# Nanobody substitutions against a condensation domain-containing protein

The target was a condensation domain-containing protein from Enterobacterales.

Target sequence: MFNDNTEYELSRGSDIVRDGMFLELTAANTNPILQLAEVFYSDVTLQFTLTCFEPNIPLEVIETLIEQAKKLLPPIEK

Starting nanobody, numbered sequentially along the chain: EVKLVESGGGLVQPGGSLRLSCAASGFAVRLYGIGWYRQTPGKQRDLVADIFPFGITFYGDSVKGRFTISRDNTKNTVYLQMNSLKPEDTAVYYCARIDKVGDGDRIYWGQGTQVTVSS

Structure prediction before any mutation:
Amino acid sequence: MFNDNTEYELSRGSDIVRDGMFLELTAANTNPILQLAEVFYSDVTLQFTLTCFEPNIPLEVIETLIEQAKKLLPPIEK
Amino acid sequence: EVKLVESGGGLVQPGGSLRLSCAASGFAVRLYGIGWYRQTPGKQRDLVADIFPFGITFYGDSVKGRFTISRDNTKNTVYLQMNSLKPEDTAVYYCARIDKVGDGDRIYWGQGTQVTVSS
Repeated sequence: MFNDNTEYELSRGSDIVRDGMFLELTAANTNPILQLAEVFYSDVTLQFTLTCFEPNIPLEVIETLIEQAKKLLPPIEK
Repeated sequence: EVKLVESGGGLVQPGGSLRLSCAASGFAVRLYGIGWYRQTPGKQRDLVADIFPFGITFYGDSVKGRFTISRDNTKNTVYLQMNSLKPEDTAVYYCARIDKVGDGDRIYWGQGTQVTVSS
């Protein structure tokens, strides 16, 4: 159950096994830290995927995750 | 109209702490993504930390675990608490609001505050 005191954190990383980059959403003020969702960008397929690990994530939080993933995960072109 | 004013920079020894403030006017900080960036001479501005509506944060790899971004909606101010400072953290720190506009971003920058970490 998420509330006004939930501290969400986005964390970017690379994944050599899957050949891509991820942006992970956590509830960072929990013990243990609760993994909520992940967007993965594949360097092979050039596609984004979303995995949710918990139900009932506030929609605006998911929207922010998606927006930031599109900005942060692909290689910079142009 | 949109204005961001940084303060709190200074000279500090390695391992020390500083708290930067970004006082905003012309908009409510709770409604926008606000970030701290830093720049050294000859380099591009690097993202240090972002805070978004609903309390969502992001930290650059080199500062994660040492820096904390927060906001006080009643003072319309965003903070960057910098702990365990290293010489590599020496830079001018900027507060920014970044809006998406078509292909690019509209960026509202503050004037910057100097942070120097030196023995």

However plausible they look, the structures and binding effects described here are computed predictions, not measurements.

## CDR2 against the target's helix and strand

Round 1 tried F52M/F54L, which, per the model, probably impaired recognition of the target severely. In the starting binder, F52 lay against target T64 and Q68, and F54 against target E60 and V61, all helical residues. The variant could not be placed reliably. Flexible aliphatic chains may have covered this surface less well than the two rings, and the starting design remained the incumbent.

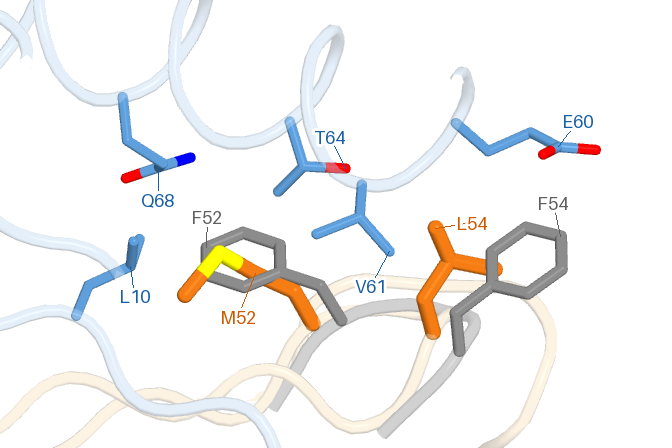
F52M/F54L near target L10, E60, V61, T64 and Q68, with old side chains gray, new ones orange and target residues blue. These views use one predicted model apiece and draw its polar contacts as dashes; the text follows the consensus of the predictions, so the two can differ.

Following I56F/T57I/F58I/Y59H in round 2, the target was predicted to be bound far worse than by the incumbent. Binder I56 had nestled among target Y8, L10, V61 and T64, while the T57 backbone hydrogen-bonded to target Y8 and L10. Binder F58 had covered target L10, R12, L23 and L72, and Y59 had leaned on target E9. No dependable complex emerged, so the damage could not be assigned to one substitution.

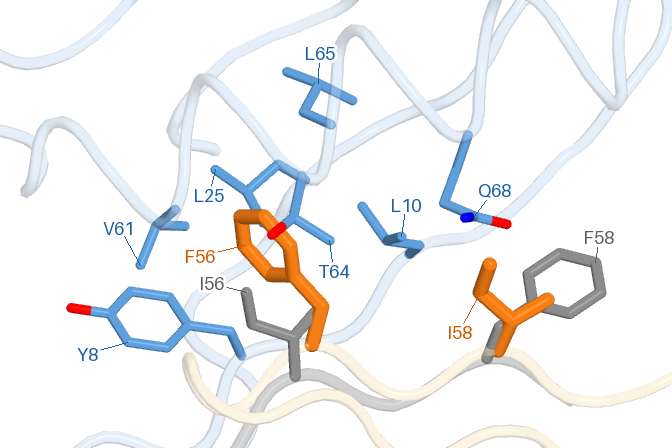
I56F/F58I, overlaid on the earlier design's pose, near target Y8, L10, V61 and T64.

For G55D/T57I in round 3, computed binding was about steady, and the incumbent stayed. Binder G55 had only grazed target Y8, whereas D55 formed a backbone hydrogen bond with it and rested against target E7. Binder I57 kept the backbone pairing but lost threonine's additional bond to the target Y8 backbone. The gain and loss may have cancelled.

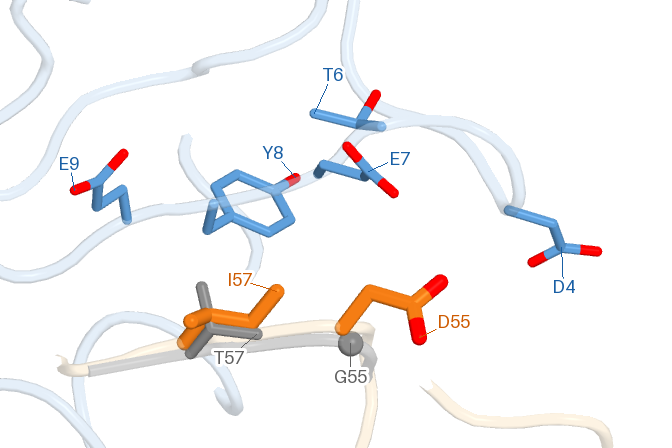
G55D/T57I beside target D4, T6, E7, Y8 and E9.

## The three loops along the helical face

When G33Q/F54Y/D105E went into the binder in round 4, predicted affinity rose, and the variant became the incumbent. In CDR3, D105 had scarcely reached target K71, but E105, one methylene longer, formed a salt bridge with it. Binder Y54 still lay on target E60 and V61, Q33 in CDR1 newly brushed target Q68, and F58 lost contact with target L23. The salt bridge was a plausible source of the gain, although it was not tested alone.

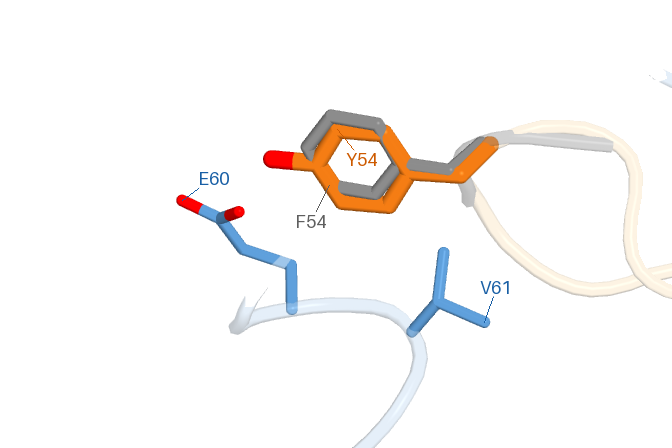
F54Y beside target E60 and V61.

With I56L/T57I/Y59N/E105Q in round 5, the modelled binder appeared to hold the target far less tightly and had no well-defined placement. Neutral Q105 could not preserve the salt bridge to target K71. Leucine also shifted the branching at binder position 56, among target Y8, L10, V61 and T64, and N59 removed the ring beside target E9. Any of these might have contributed, whereas T57I had been tolerated in round 3.

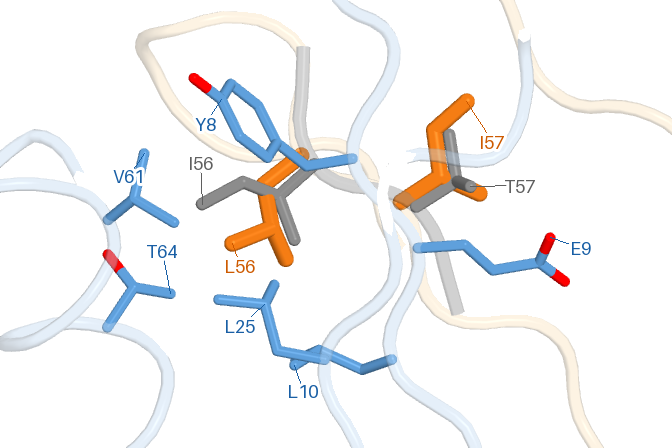
I56L/T57I near target Y8, E9, L10, V61 and T64.

Round 6 introduced Q33E/Y54G/F58Y, which the model indicated probably impaired recognition. Binder G54 barely reached target E60, where tyrosine had covered both E60 and V61. Binder E33 only skimmed target Q68 and K71, while Y58 kept phenylalanine's contacts and added target L23. Losing the side chain at 54 seemed the likeliest cost.

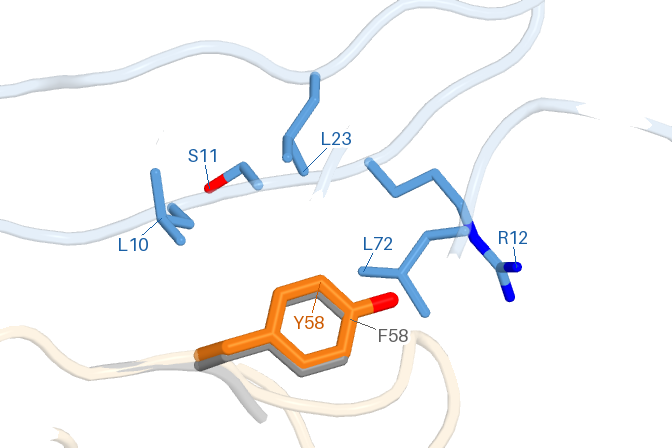
F58Y among target L10, S11, R12, L23 and L72.

## The target's N-terminal segment and its neighbours

Following G55N/F58Y in round 7, the target was expected to be bound better than by the incumbent, and both substitutions were carried forward. In place of glycine's faint contact, binder N55 hydrogen-bonded to the backbone of target D4 and paired its own backbone with target Y8. Binder Y58 stayed on target L10 and L72, exchanging R12 for L23. The new bonds may have secured the target's N-terminal segment, though the two effects were not separated.

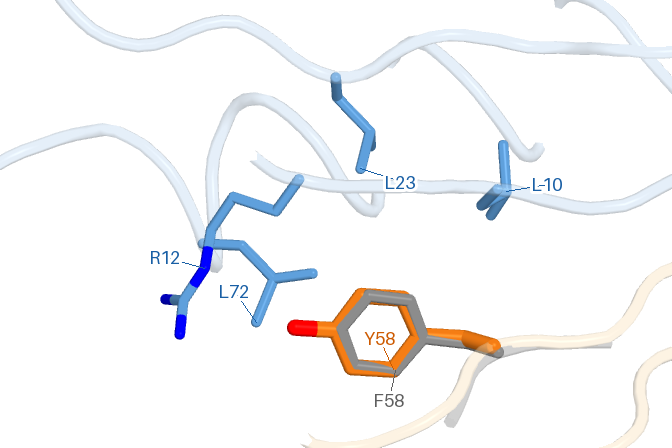
F58Y beside target L10, R12, L23 and L72.

For N55H/T57P in round 8, predicted binding was far lower, with no trustworthy arrangement of the two chains. Binder N55 and T57 had together bonded to the backbone of target D4, Y8 and L10. Proline lacks a backbone NH and restricts chain geometry, so it could well have broken this pairing. Histidine may also have been a poor replacement for the small amide.

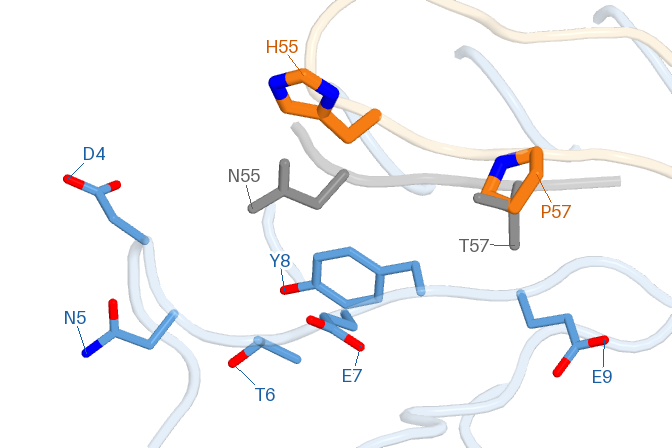
N55H/T57P along target residues D4 to E9.

When F52L/K100N was introduced in round 9, computed affinity fell. Binder L52 retained target Q68 but no longer covered T64. In CDR3, K100 had lain against target E67 and formed a salt bridge with it, whereas N100 hydrogen-bonded to target E67 and K71. Either the reduced packing or the lost charge pair could have explained this round taken alone.

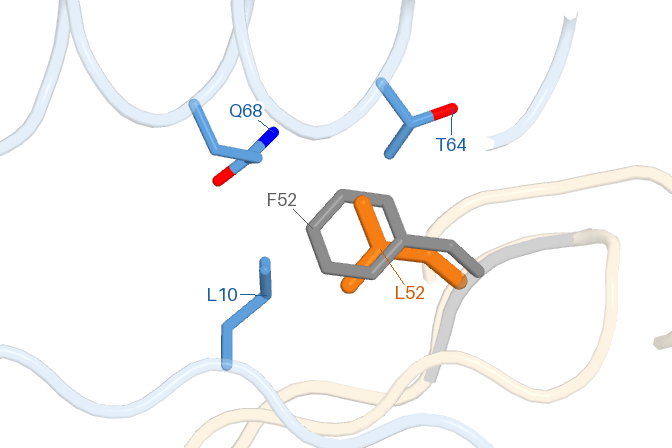
F52L near target L10, T64 and Q68.

With N55H/T57V/Y58P in round 10, the binder was predicted to hold the target much less tightly. The substitutions altered both residues that bonded to the target's N-terminal backbone and removed the ring lying on target L10, L23 and L72. Proline next to the paired backbone might have distorted it, but the modelled complex was too uncertain to show this.

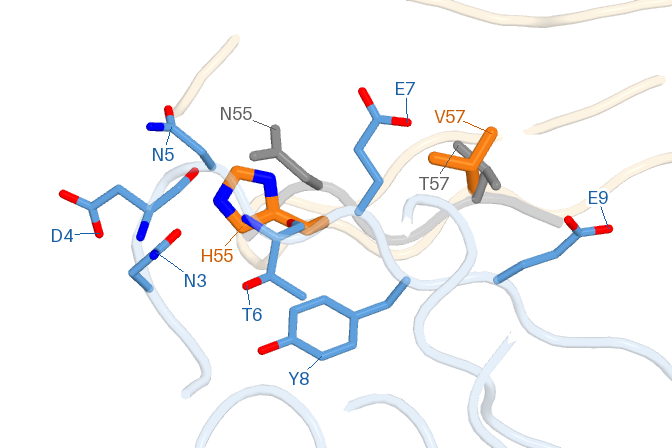
N55H/T57V, superimposed on the earlier design's pose, along target residues N3 to E9.

## CDR3 and the CDR2 strand

Round 11 tested T57D/K100P/E105K, which, according to the model, probably weakened recognition greatly. Binder D57 preserved the backbone bonds to target Y8 and L10 but placed a negative charge near target E7. Binder P100 and K105 made no lasting contact, so the salt bridges to target E67 and K71 both vanished. Intact backbone pairing apparently could not make up for poorly matched charges.

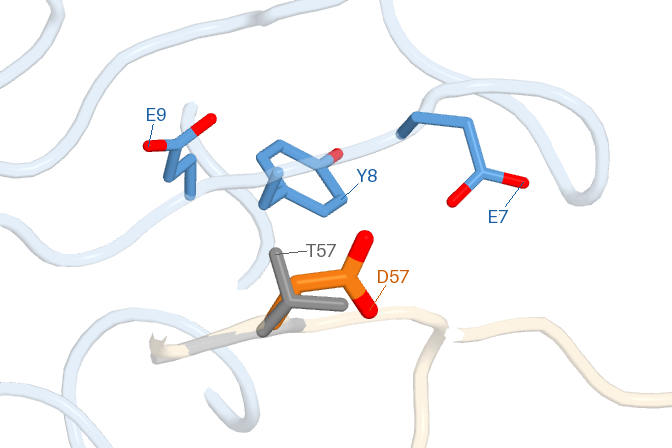
T57D beside target E7, Y8 and E9.

Following Y58L/K100R in round 12, the target was predicted to be bound about as well as by the incumbent, which was retained. Binder L58 kept target L10 but lost L23 and L72, and R100 only brushed target E67, without lysine's salt bridge. These thinner contacts did not explain the steady result, which suggested that neither the ring nor that bridge was indispensable.

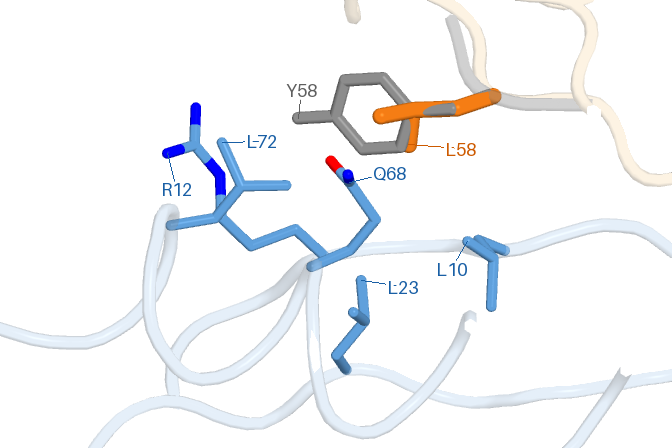
Y58L among target L10, R12, L23, Q68 and L72.

For N55S/T57L/Y58T/K100G in round 13, modelled binding was lower. The backbone pairing survived, but binder S55 lost the bond to target D4 while settling against E7, and L57 lacked threonine's extra bond to target Y8. Binder T58 kept only target L10, and G100 let go of target E67. Several modest losses may have added up.

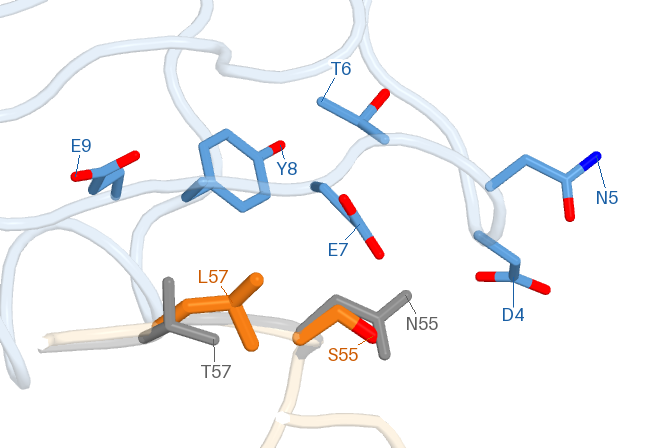
N55S/T57L along target residues D4 to E9.

When I56Y/Y58F was put into the binder in round 14, predicted affinity fell steeply, and no credible binding geometry was found. Phenylalanine had already served at position 58 in earlier incumbents, which pointed suspicion at I56Y. A large ring bearing a hydroxyl probably fitted badly where isoleucine had sat among target Y8, L10, V61 and T64.

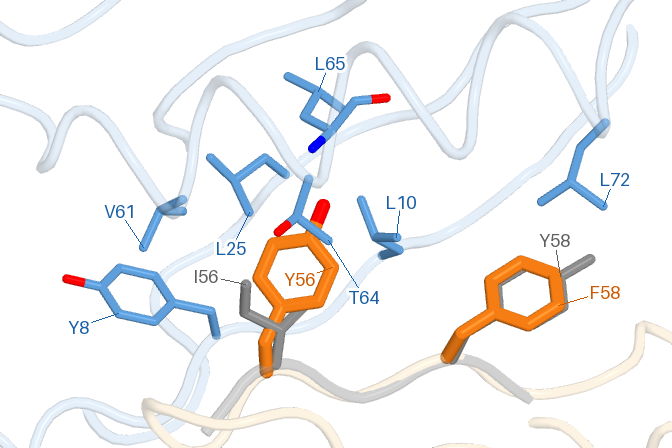
I56Y/Y58F near target Y8, L10, V61, T64 and L72.

## The patch around target E60 and V61

With Y54M/I98T/K100N/R106E in round 15, the binder appeared in the model to hold the target more tightly, and it became the incumbent. Binder Y54 had by then rested only on target E60, whereas flexible M54 reached target P58, E60 and V61. Binder N100 traded the salt bridge for hydrogen bonds to target E67 and K71. CDR3 positions 98 and 106 made no stable contact before or after. Broader packing at 54 was a reasonable explanation, but none of the four substitutions was isolated. The presence of K100N here also made F52L the likelier liability in round 9.

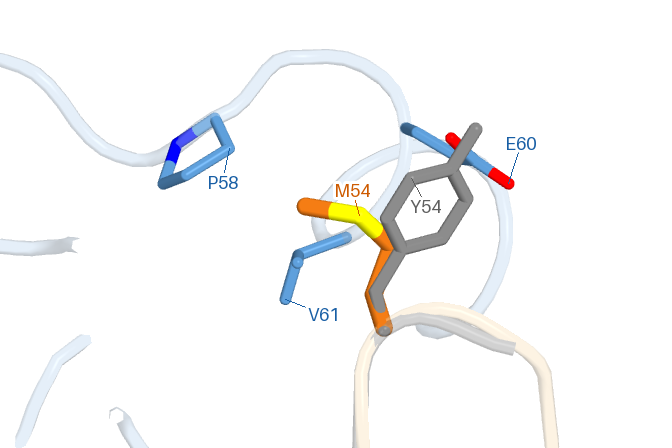
Y54M beside target P58, E60 and V61.

Round 16 brought M54A/N55G/Y58M/E105S, which, per the model, probably harmed recognition badly. Binder A54 kept only target E60, G55 lost its bonds to target D4 and Y8, and S105 offered target K71 a hydrogen bond in place of a salt bridge. Binder T57 also lost its extra bond to target Y8. Although M58 still covered target L10 and L72, and binder I56 gained target E9, the scattered losses seemed to dominate.

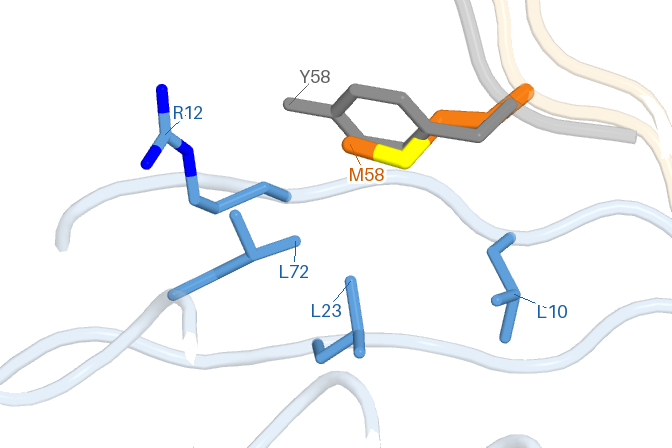
Y58M among target L10, R12, L23 and L72.

Following M54I/N55E/Y58D in round 17, the target was expected to be bound far worse than by the incumbent. No reliable complex was obtained, leaving only the old contacts as a guide. Binder D58 would have brought a charge to hydrophobic target L10 and L72, and the E55 side chain could not donate a hydrogen bond to the target D4 backbone. Branched I54 may also have lacked methionine's reach.

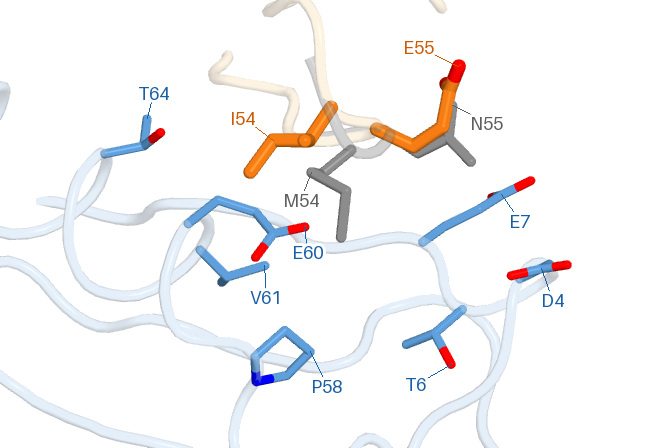
M54I/N55E near target D4, E7, P58, E60 and V61.

For Q33Y/M54G/I107V in round 18, computed binding was far lower. Binder G54 gave up the packing on target P58, E60 and V61 for glancing contacts. Binder Y33 engaged target E67 through packing and a hydrogen bond, where glutamine had only skimmed the helix, and position 107 still made no steady contact. Elsewhere, binder Y58 gained target R12, while E105 stopped lying against target K71. As in round 6, glycine at 54 was the main suspect.

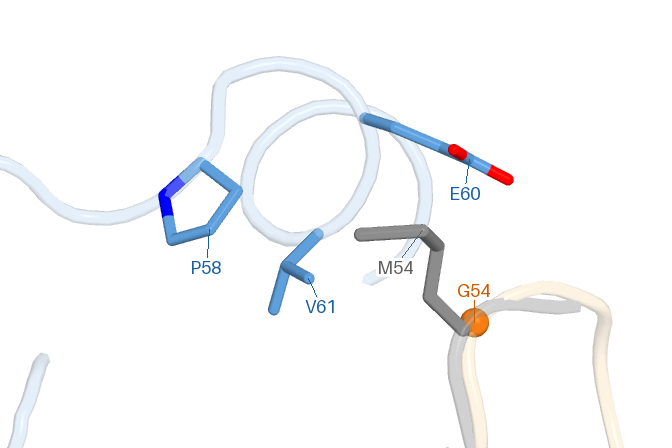
M54G beside target P58, E60 and V61.

## What the target wants from a binder

The best design came from round 15 and was predicted to bind far better than the start, from which it differed by G33Q/F54M/G55N/F58Y/I98T/K100N/D105E/R106E.

Final sequence: EVKLVESGGGLVQPGGSLRLSCAASGFAVRLYQIGWYRQTPGKQRDLVADIFPMNITYYGDSVKGRFTISRDNTKNTVYLQMNSLKPEDTAVYYCARTDNVGDGEEIYWGQGTQVTVSS

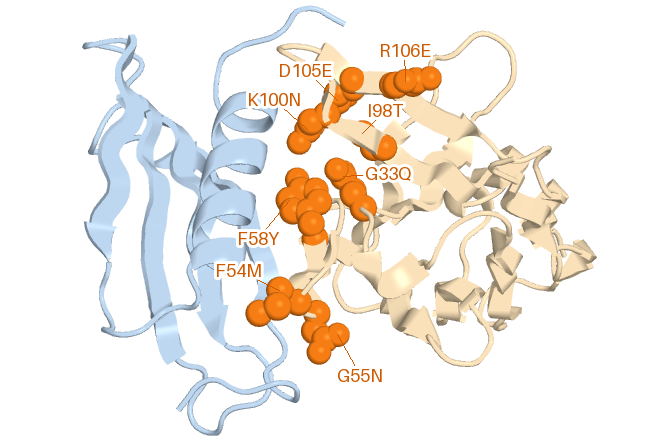
The whole final complex, with the target pale blue, the binder pale orange and side chains that differ from the start as orange spheres.

The predictions favored an interface carried mainly by CDR2. At its centre, binder I56 fitted among target Y8, L10, V61 and T64, and T57 paired with the target's strand. Every variant replacing I56 fared far worse, though each carried other substitutions. Around this centre, the preferred binder residues were aromatic F52 on target T64 and Q68, a long hydrophobic chain such as M54 on target P58, E60 and V61, and the small amide N55 toward the target D4 backbone. Binder position 58 suited a sizeable, largely nonpolar side chain over target L10, with tyrosine retained and leucine tolerated.

In CDR3, the predictions favored E105, an acid long enough to reach target K71, and a hydrogen-bond donor at 100 near target E67, which did not have to be charged. They disfavored variants with proline at binder positions 57, 58 or 100, glycine or alanine at 54, an acid at 57 or 58, or no acid at 105. Because substitutions always came in groups, these preferences remained inferences from combinations.